A histidine, the H of the HPD motif that J domains use to stimulate Hsp70 chaperones, marks this site on a J domain-containing protein from Emiliania huxleyi. The binder is an antibody Fv, numbered sequentially along each chain. Every structure and binding outcome here is computed, not measured.

Target: MSQSPDLYERLQLAPSASADEVRKSYRRLALKHHPDKGGKPETFKSISEAYAVLSDTERRRMYDATGEAELA

Starting design: VH: EVKLEESGGGLVQPGGSMKLSCAASGFTFSFQHQDWVRQSPEKGLEWVAEIGNFFFGGATNYAESVKGRFTISRDDSRSVVYLQMNNLKPEDTGIYYCTGPLIDYWGQGTTLTVSS VL: DIVLTQSPASLAVSLGQRATISCRASESSSDDGEVLVNWFQQKAGQPPKFLIYANNELASGVPARFSGSGSGTDFSLIIHPVEEDDTAVYFCQQDDVLPTTFGGGTKLEIK

The predicted pose of the binder on its target:
Amino acid sequence: MSQSPDLYERLQLAPSASADEVRKSYRRLALKHHPDKGGKPETFKSISEAYAVLSDTERRRMYDATGEAELA
Amino acid sequence: EVKLEESGGGLVQPGGSMKLSCAASGFTFSFQHQDWVRQSPEKGLEWVAEIGNFFFGGATNYAESVKGRFTISRDDSRSVVYLQMNNLKPEDTGIYYCTGPLIDYWGQGTTLTVSS
Amino acid sequence: DIVLTQSPASLAVSLGQRATISCRASESSSDDGEVLVNWFQQKAGQPPKFLIYANNELASGVPARFSGSGSGTDFSLIIHPVEEDDTAVYFCQQDDVLPTTFGGGTKLEIK
């Protein structure tokens, strides 16, 4: 049965991560995996989508409550 | 080769408005977060604003000192970042750099002078 | 906001010697107890240039005579051996916590 990786797992974070921890993890992963620096586009997309949800207070609250988010 | 080229600076009176532009090339613009950072002798380097990449729908964040007065925006089809600055104050005087934290590149800067 | 305090404000070092520039963060941002600091070089009339990220990682094309160290809230940029081309102002930056903040700069001159 196919399942999408949890957004926190994409950023290598616990669900209890603070907003600052979410930003810090994203910055490190995005720099490491950026396609313009030789990273894989699908990996960069995965971490960027997770951060776009988890860095927005309302979208994060919805994700924590439902387990679902609209991704770009 | 990465290029970021700022323009639009100049002399403006307090309370006035100015719009800066930053033309970008040499990288995948829609994947990059873009920032404005300013520099003055009195305050040194100060982060001003950021705008998120395509995946963020262009979400923005601002330094407290400019909230409500400045608006950052981007046009991905033209690879340009803008900074609309309203109700300008003397303390906004400085060199304004367009920069991208994920590409580690700074433009040459454009100078804004807010003075009577 | 995390305030970054650099010292000294200026430094004169003889050619071939060691320059050490300090940056102190007003608080740690991480549960793991570490602020990550970037270092920039700015020569007269030029924009800043990226030197070191994440305390000790050299940016592409930066010579090995530049190095960074530190942990917790105390960080250093070390230049050894100093060359004439190193005359510049050096800035630290934290980019872990919004708002992103910079140190006040340290001017390095070669005697």
């Amino acid at each position: 049965m196919s399942q999408s990786p949890d957004l926190y797992e994409r950023l290598q974070l616990a669900p209890s991560a603070s907003a600052d921890e979410v930003r810090k993890s994203y910055r490190r992963l995005a720099l490491k995996h950026h396609p313009d620096k030789g990273g894989k586009p699908e990996t960069f997309k995965s971490i960027s989508e997770a951060y776009a949800v988890l860095s927005d207070t309302e979208r994060r609250r919805m994700y924590d409550a439902t387990g679902e988010a609209e991704l770009a | 080769e990465v290029k970021l080229e700022e323009s639009g600076g100049g002399l403006v009176q307090p309370g006035g408005s100015m719009k800066l532009s930053c033309a970008a090339s040499g990288f995948t613009f829609s994947f990059q977060h873009q920032d404005w950072v300013r520099q003055s002798p009195e305050k040194g380097l100060e982060w001003v604003a950021e705008i998120g990449n395509f995946f963020f729908g262009g979400a923005t964040n601002y330094a407290e000192s400019v909230k409500g007065r400045f608006t950052i925006s981007r046009d991905d089809s033209r690879s340009v970042v803008y900074l609309q600055m309203n109700n300008l104050k003397p303390e906004d005087t400085g060199i304004y750099y367009c920069t991208g934290p994920l590409i580690d590149y700074w433009g040459q800067g454009t100078t804004l002078t807010v003075s009577s | 906001d995390i305030v970054l305090t650099q010292s000294p404000a200026s430094l004169a070092v003889s050619l071939g010697q060691r320059a050490t520039i300090s940056c102190r963060a007003s608080e740690s941002s991480s549960d793991d107890g570490e602020v990550l600091v970037n270092w920039f070089q700015q020569k007269a009339g030029q924009p800043p240039k990226f030197l070191i990220y994440a305390n000790n990682e050299l940016a592409s094309g930066v010579p090995a005579r530049f190095s960074g160290s530190g942990s917790g809230t105390d960080f250093s940029l070390i230049i050894h051996p100093v060359e004439e081309d190193d005359t510049a102002v050096y800035f630290c930056q934290q980019d872990d916590v919004l708002p992103t903040t910079f140190g006040g700069g340290t001017k390095l001159e070669i005697k």

Binder residues are labelled heavy or light, and all others belong to the target. Each trial is compared with the working design, the best so far. At first that is the starting design, which the modelling cannot place reliably on the target.

Q: Suppose heavy T28→R / heavy F31→E were present. Would the Fv become a poorer binder?

A: Yes, it is predicted to be poorer. Both mutations put charges into CDR-H1, and one removes an aromatic ring. Neither version settles into a trustworthy position, so no contacts explain the decline. The pair is dropped.

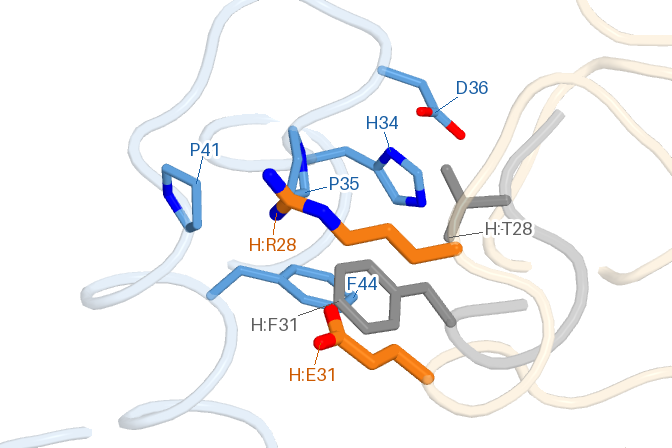
Heavy T28→R / heavy F31→E near target H34, P35, D36 and F44, with old side chains gray, new ones orange and target residues blue. In every panel, a dashed line is a polar contact in that particular model; some don't hold up in repeat predictions, and the text doesn't count them.

Q: Is the binder improved by light D31→K / light Y53→W?

A: It appears not; predicted binding is unchanged. Reversing a CDR-L1 charge and enlarging a framework aromatic leaves the placement just as uncertain. The starting design stays.

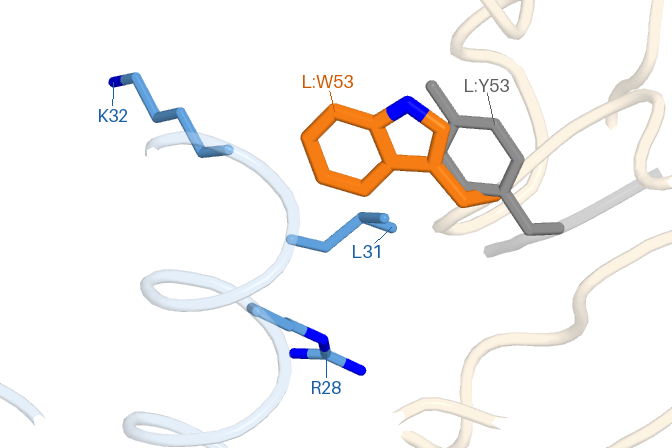
Light Y53→W beside target R28, L31 and K32.

Q: What does heavy L102→F / light D31→S do to the interaction?

A: It tightens the modelled interaction, and a credible complex emerges. In CDR-H3, heavy F102 lies against target A30, L31 and H34, where a helix gives way to the HPD loop. Light S31 rests against target E21. The ring plausibly suits that largely nonpolar patch, while serine may avoid repulsion from the glutamate. Either could be responsible, and both enter the working design.

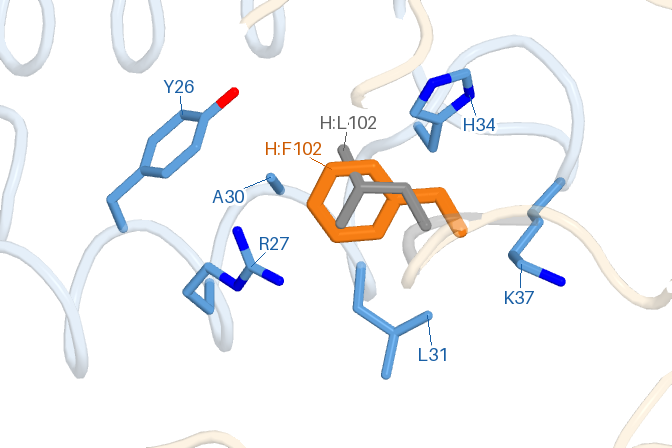
Heavy L102→F among target R27, A30, L31 and H34.

Q: How does heavy H33→W look for binding?

A: Unremarkable, with predicted binding unchanged. Like histidine, tryptophan has a ring NH, and this CDR-H1 position still hydrogen-bonds to target Y26 and packs against it. The larger ring also reaches target Y51, but heavy T28 loses its hydrogen bonds to target D36, perhaps cancelling the gain. Histidine stays.

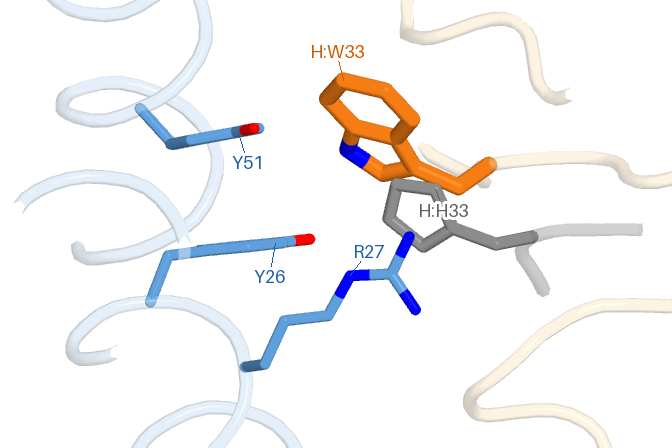
Heavy H33→W beside target Y26, R27 and Y51.

Q: Does heavy T28→S / light Y53→R compromise binding?

A: No, it matches the working design in the prediction. Serine retains threonine's hydroxyl, along with the side-chain and backbone hydrogen bonds to target D36. Light R53 still touches target L31 but gives up tyrosine's contact with K37. Salt bridges from light D32 to target R28 and light D95 to target R23 also disappear, at no evident net cost. Neither mutation is kept.

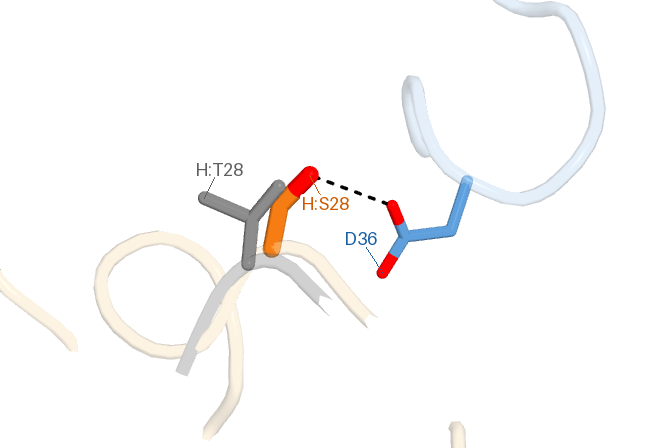
Heavy T28→S next to target D36.

Q: Suppose heavy F27→H / heavy F55→Y were present. Would binding suffer?

A: No, it is expected to be about as good as before. Heavy position 27 only grazes target D36 with either ring. In CDR-H2, heavy F55 covers target F44, K45 and S48, whereas tyrosine here contacts only K45. That smaller footprint makes little apparent difference, and the working design stands.

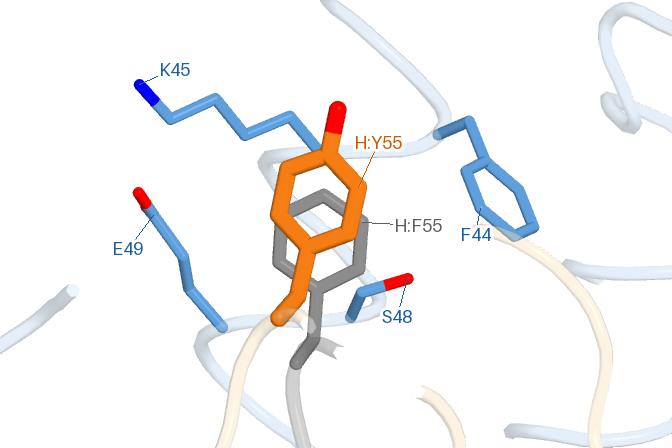
Heavy F55→Y against target F44, K45, S48 and E49.

Q: Is the binder improved by heavy N53→S / light D95→F?

A: It appears not; predicted binding worsens, and the Fv no longer docks convincingly. Heavy N53 had hydrogen-bonded to target Y26, and light D95, in CDR-L3, had formed salt bridges with target R23 and R27. Serine may be too short for the first role, and phenylalanine has no charge for the second. Their shares of the loss cannot be separated, and both are discarded.

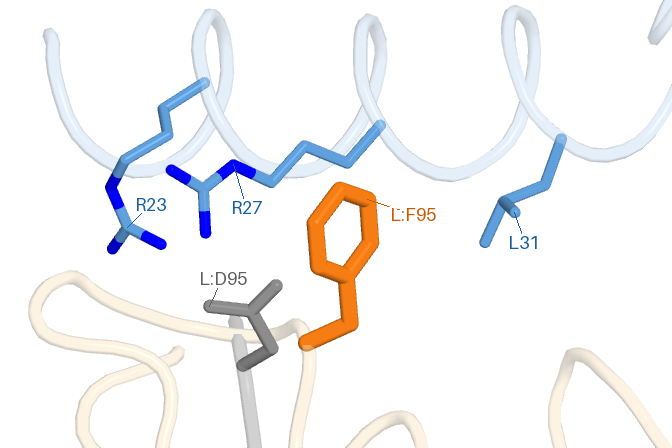
Light D95→F near target R23, R27 and L31.

Q: What does heavy F55→L / light Y53→R do to the interaction?

A: Nothing notable; the modelled interaction holds. Leucine leaves target F44, K45 and S48 and merely brushes A72. Light R53 keeps contact with target L31 but brings its positive charge close to K37, and light D95 loses its bridge to target R23. The contacts do not explain why these changes are tolerated. Neither mutation is adopted.

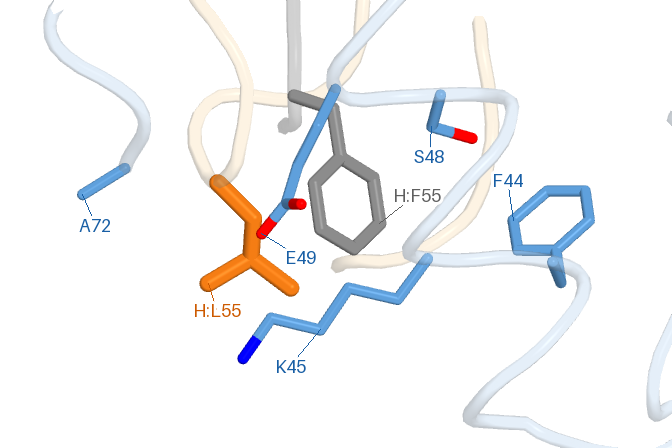
Heavy F55→L with target F44, K45, S48 and A72.

Q: How does light D32→S / light L36→D look for binding?

A: Promising: predicted binding improves. The pair moves a negative charge within CDR-L1. Light D32 had formed salt bridges with target K24 and R28, while light L36 simply leaned on R28. Now light D36 makes those bridges and retains the packing, and light S32 skims target S18 and D20. The acid seems better placed in its new position, even though light D95 loses its bridge to target R23. Both mutations are carried forward.

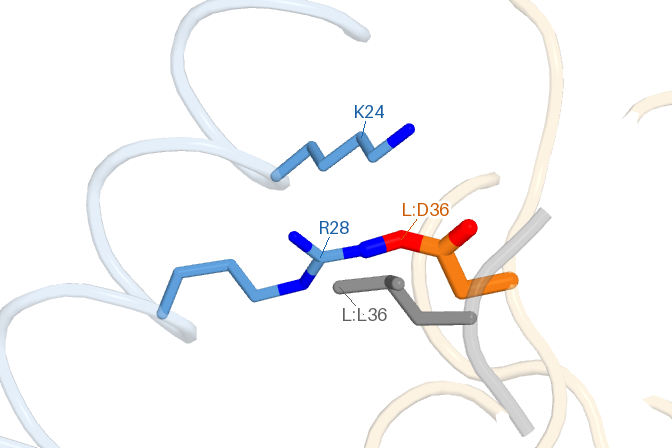
Light L36→D facing target K24 and R28.

Q: Does heavy F102→W / light A54→P compromise binding?

A: No, computed binding is level with the working design. Tryptophan covers much the same patch as phenylalanine, adding hydrogen bonds to the backbone of target R27 and, through its own backbone, to K37. Light P54 touches target R28 as alanine did. However, heavy H33 loses its hold on target Y26, and light E34 its backbone hydrogen bond to target K24. Gains and losses may balance, and the pair is set aside.

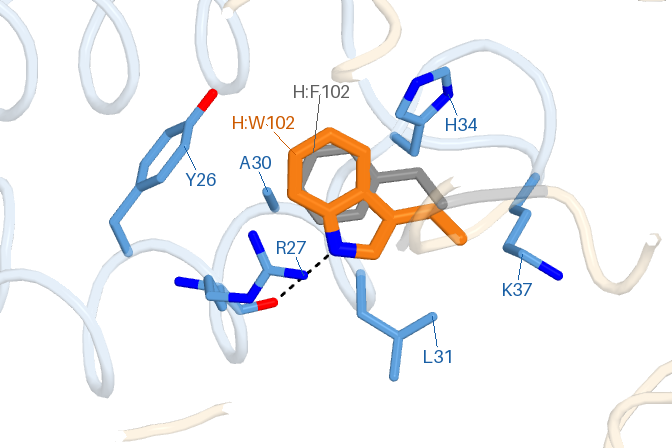
Heavy F102→W among target Y26, R27, A30, L31, H34 and K37.

Q: Suppose heavy F31→L / heavy F55→Y were present. Would this be a poorer binder?

A: No, a better one, by prediction. Heavy L31 keeps phenylalanine's packing against target P35 and F44 and adds a backbone hydrogen bond to H34, perhaps because the smaller side chain lets the loop settle closer. Heavy Y55 this time preserves contact with target F44, K45 and S48. Elsewhere, light S32 gains a hydrogen bond to target S18, while heavy N53 loses its bond to target Y26. Tyrosine brought no gain in its earlier pairing, which hints at leucine, but neither is tested alone. Both join the working design.

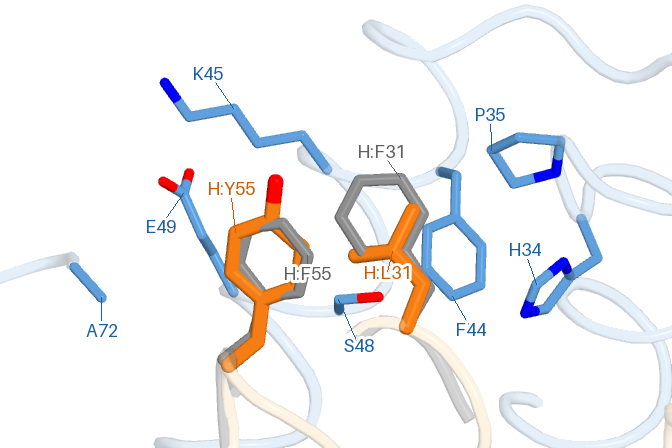
Heavy F31→L / heavy F55→Y near target H34, P35, F44, K45 and S48.

Q: Is the binder improved by light S32→G / light D36→E?

A: It appears not; predicted binding worsens sharply. Light S32 had hydrogen-bonded to target S18 and, through its backbone, to D20, whereas glycine makes no lasting contact. Light E36 still pairs with target R28 but misses K24. A more flexible loop and an overlong acid could both contribute, so preserving charge is no guarantee. Serine and aspartate stay.

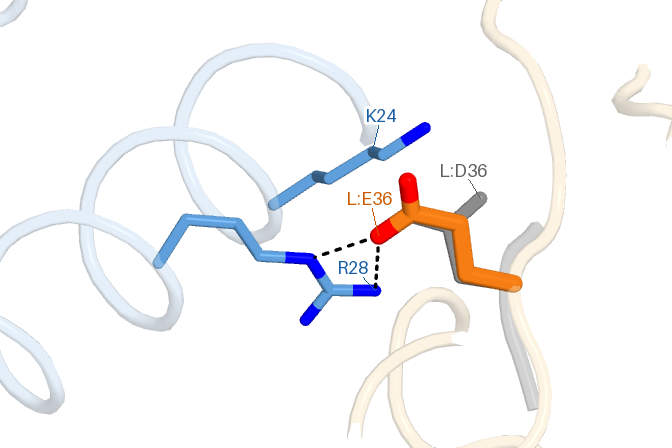
Light D36→E facing target K24 and R28.

Q: What does heavy F56→N do to the interaction?

A: It tightens the predicted interaction. In CDR-H2, heavy F56 had packed against target Y26 and Y51, while asparagine makes only glancing contact with Y51 and A52. Light A54 also loses contact with target R28. These losses do not explain the gain, though the bulky ring may have been crowding its neighbours. Asparagine is carried forward.

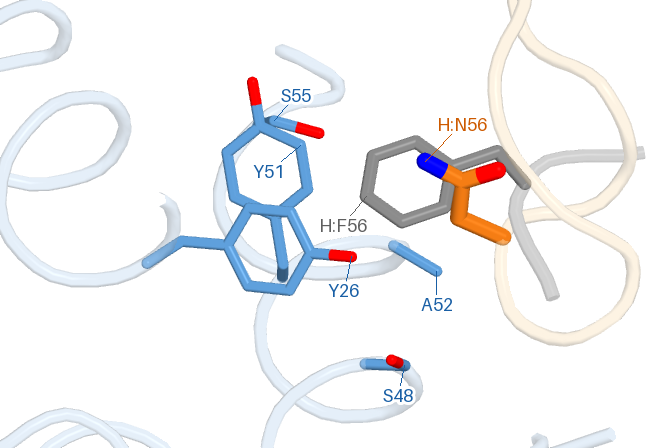
Heavy F56→N near target Y26, Y51 and A52.

Q: How does heavy F102→V look for binding?

A: Poor; modelled binding deteriorates. Valine still touches target L31 and H34 but no longer reaches R27 or A30, and heavy P101 also comes away from target R27. A new backbone hydrogen bond to target K37 and restored contact between light A54 and target R28 do not compensate. Since tryptophan was tolerated, this patch seems to favor a broad ring. Phenylalanine stays.

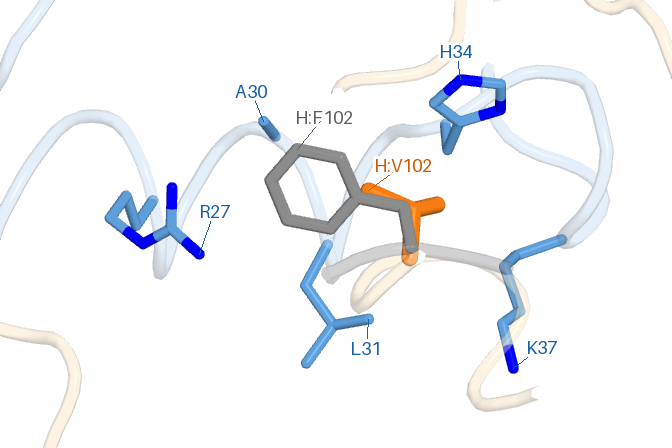
Heavy F102→V among target R27, A30, L31, H34 and K37.

Q: Does heavy H33→F / heavy Y55→L compromise binding?

A: Yes, it is predicted to. Heavy F33 packs against target Y26 and Y51 but cannot make the hydrogen bond to Y26 that histidine and tryptophan offer. Heavy L55 keeps target F44, K45 and S48 but loses E49. Added contacts, including a salt bridge from heavy E50 to target R27, are not enough. Leucine was tolerated earlier, so the missing hydrogen bond is a plausible but unproven cause. Neither mutation is kept.

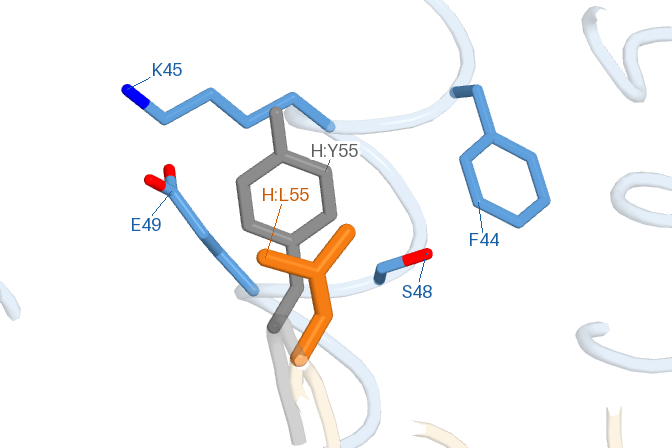
Heavy Y55→L against target F44, K45, S48 and E49.

The best design overall carries heavy F31→L / F55→Y / F56→N / L102→F and light D31→S / D32→S / L36→D. It is predicted to bind far better than the start, with a confidently modelled interface.

Final design: VH: EVKLEESGGGLVQPGGSMKLSCAASGFTFSLQHQDWVRQSPEKGLEWVAEIGNFYNGGATNYAESVKGRFTISRDDSRSVVYLQMNNLKPEDTGIYYCTGPFIDYWGQGTTLTVSS VL: DIVLTQSPASLAVSLGQRATISCRASESSSSSGEVDVNWFQQKAGQPPKFLIYANNELASGVPARFSGSGSGTDFSLIIHPVEEDDTAVYFCQQDDVLPTTFGGGTKLEIK

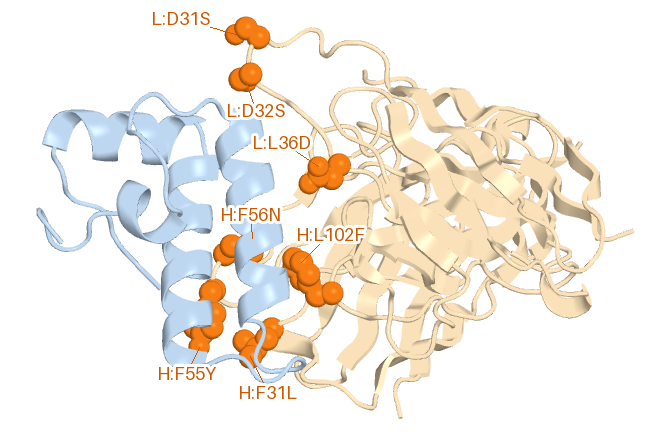
The whole final complex, with the target pale blue, the binder pale orange and side chains that differ from the start as orange spheres.

Around the target's HPD loop, the predictions favor nonpolar packing edged with hydrogen bonds. Heavy 102 needs a broad aromatic over target R27, A30, L31 and H34, and leucine at heavy 31 suits target P35 and F44. A small hydroxyl side chain at heavy 28 and glutamine at heavy 32 engage target D36, while heavy D104 pairs with target K37. Target Y26 seems to prefer hydrogen-bonding partners, here heavy H33 and N53. Heavy Y55 covers the helix around target K45, though that position appears more forgiving.

Along the target's basic helix, the predictions favor well-placed acids: light D36 for target K24 and R28, light D95 for R27, light D96 for R28 and heavy E50 for R23. Near target D20 and E21, they favor small neutral residues such as the CDR-L1 serines.

The clearest things to avoid are valine at heavy 102 and phenylalanine at heavy 56. Evidence from paired mutations also cautions against removing the charge at light 95, shortening heavy N53, lengthening light D36, placing glycine at light 32 or giving up the hydrogen bond at heavy 33.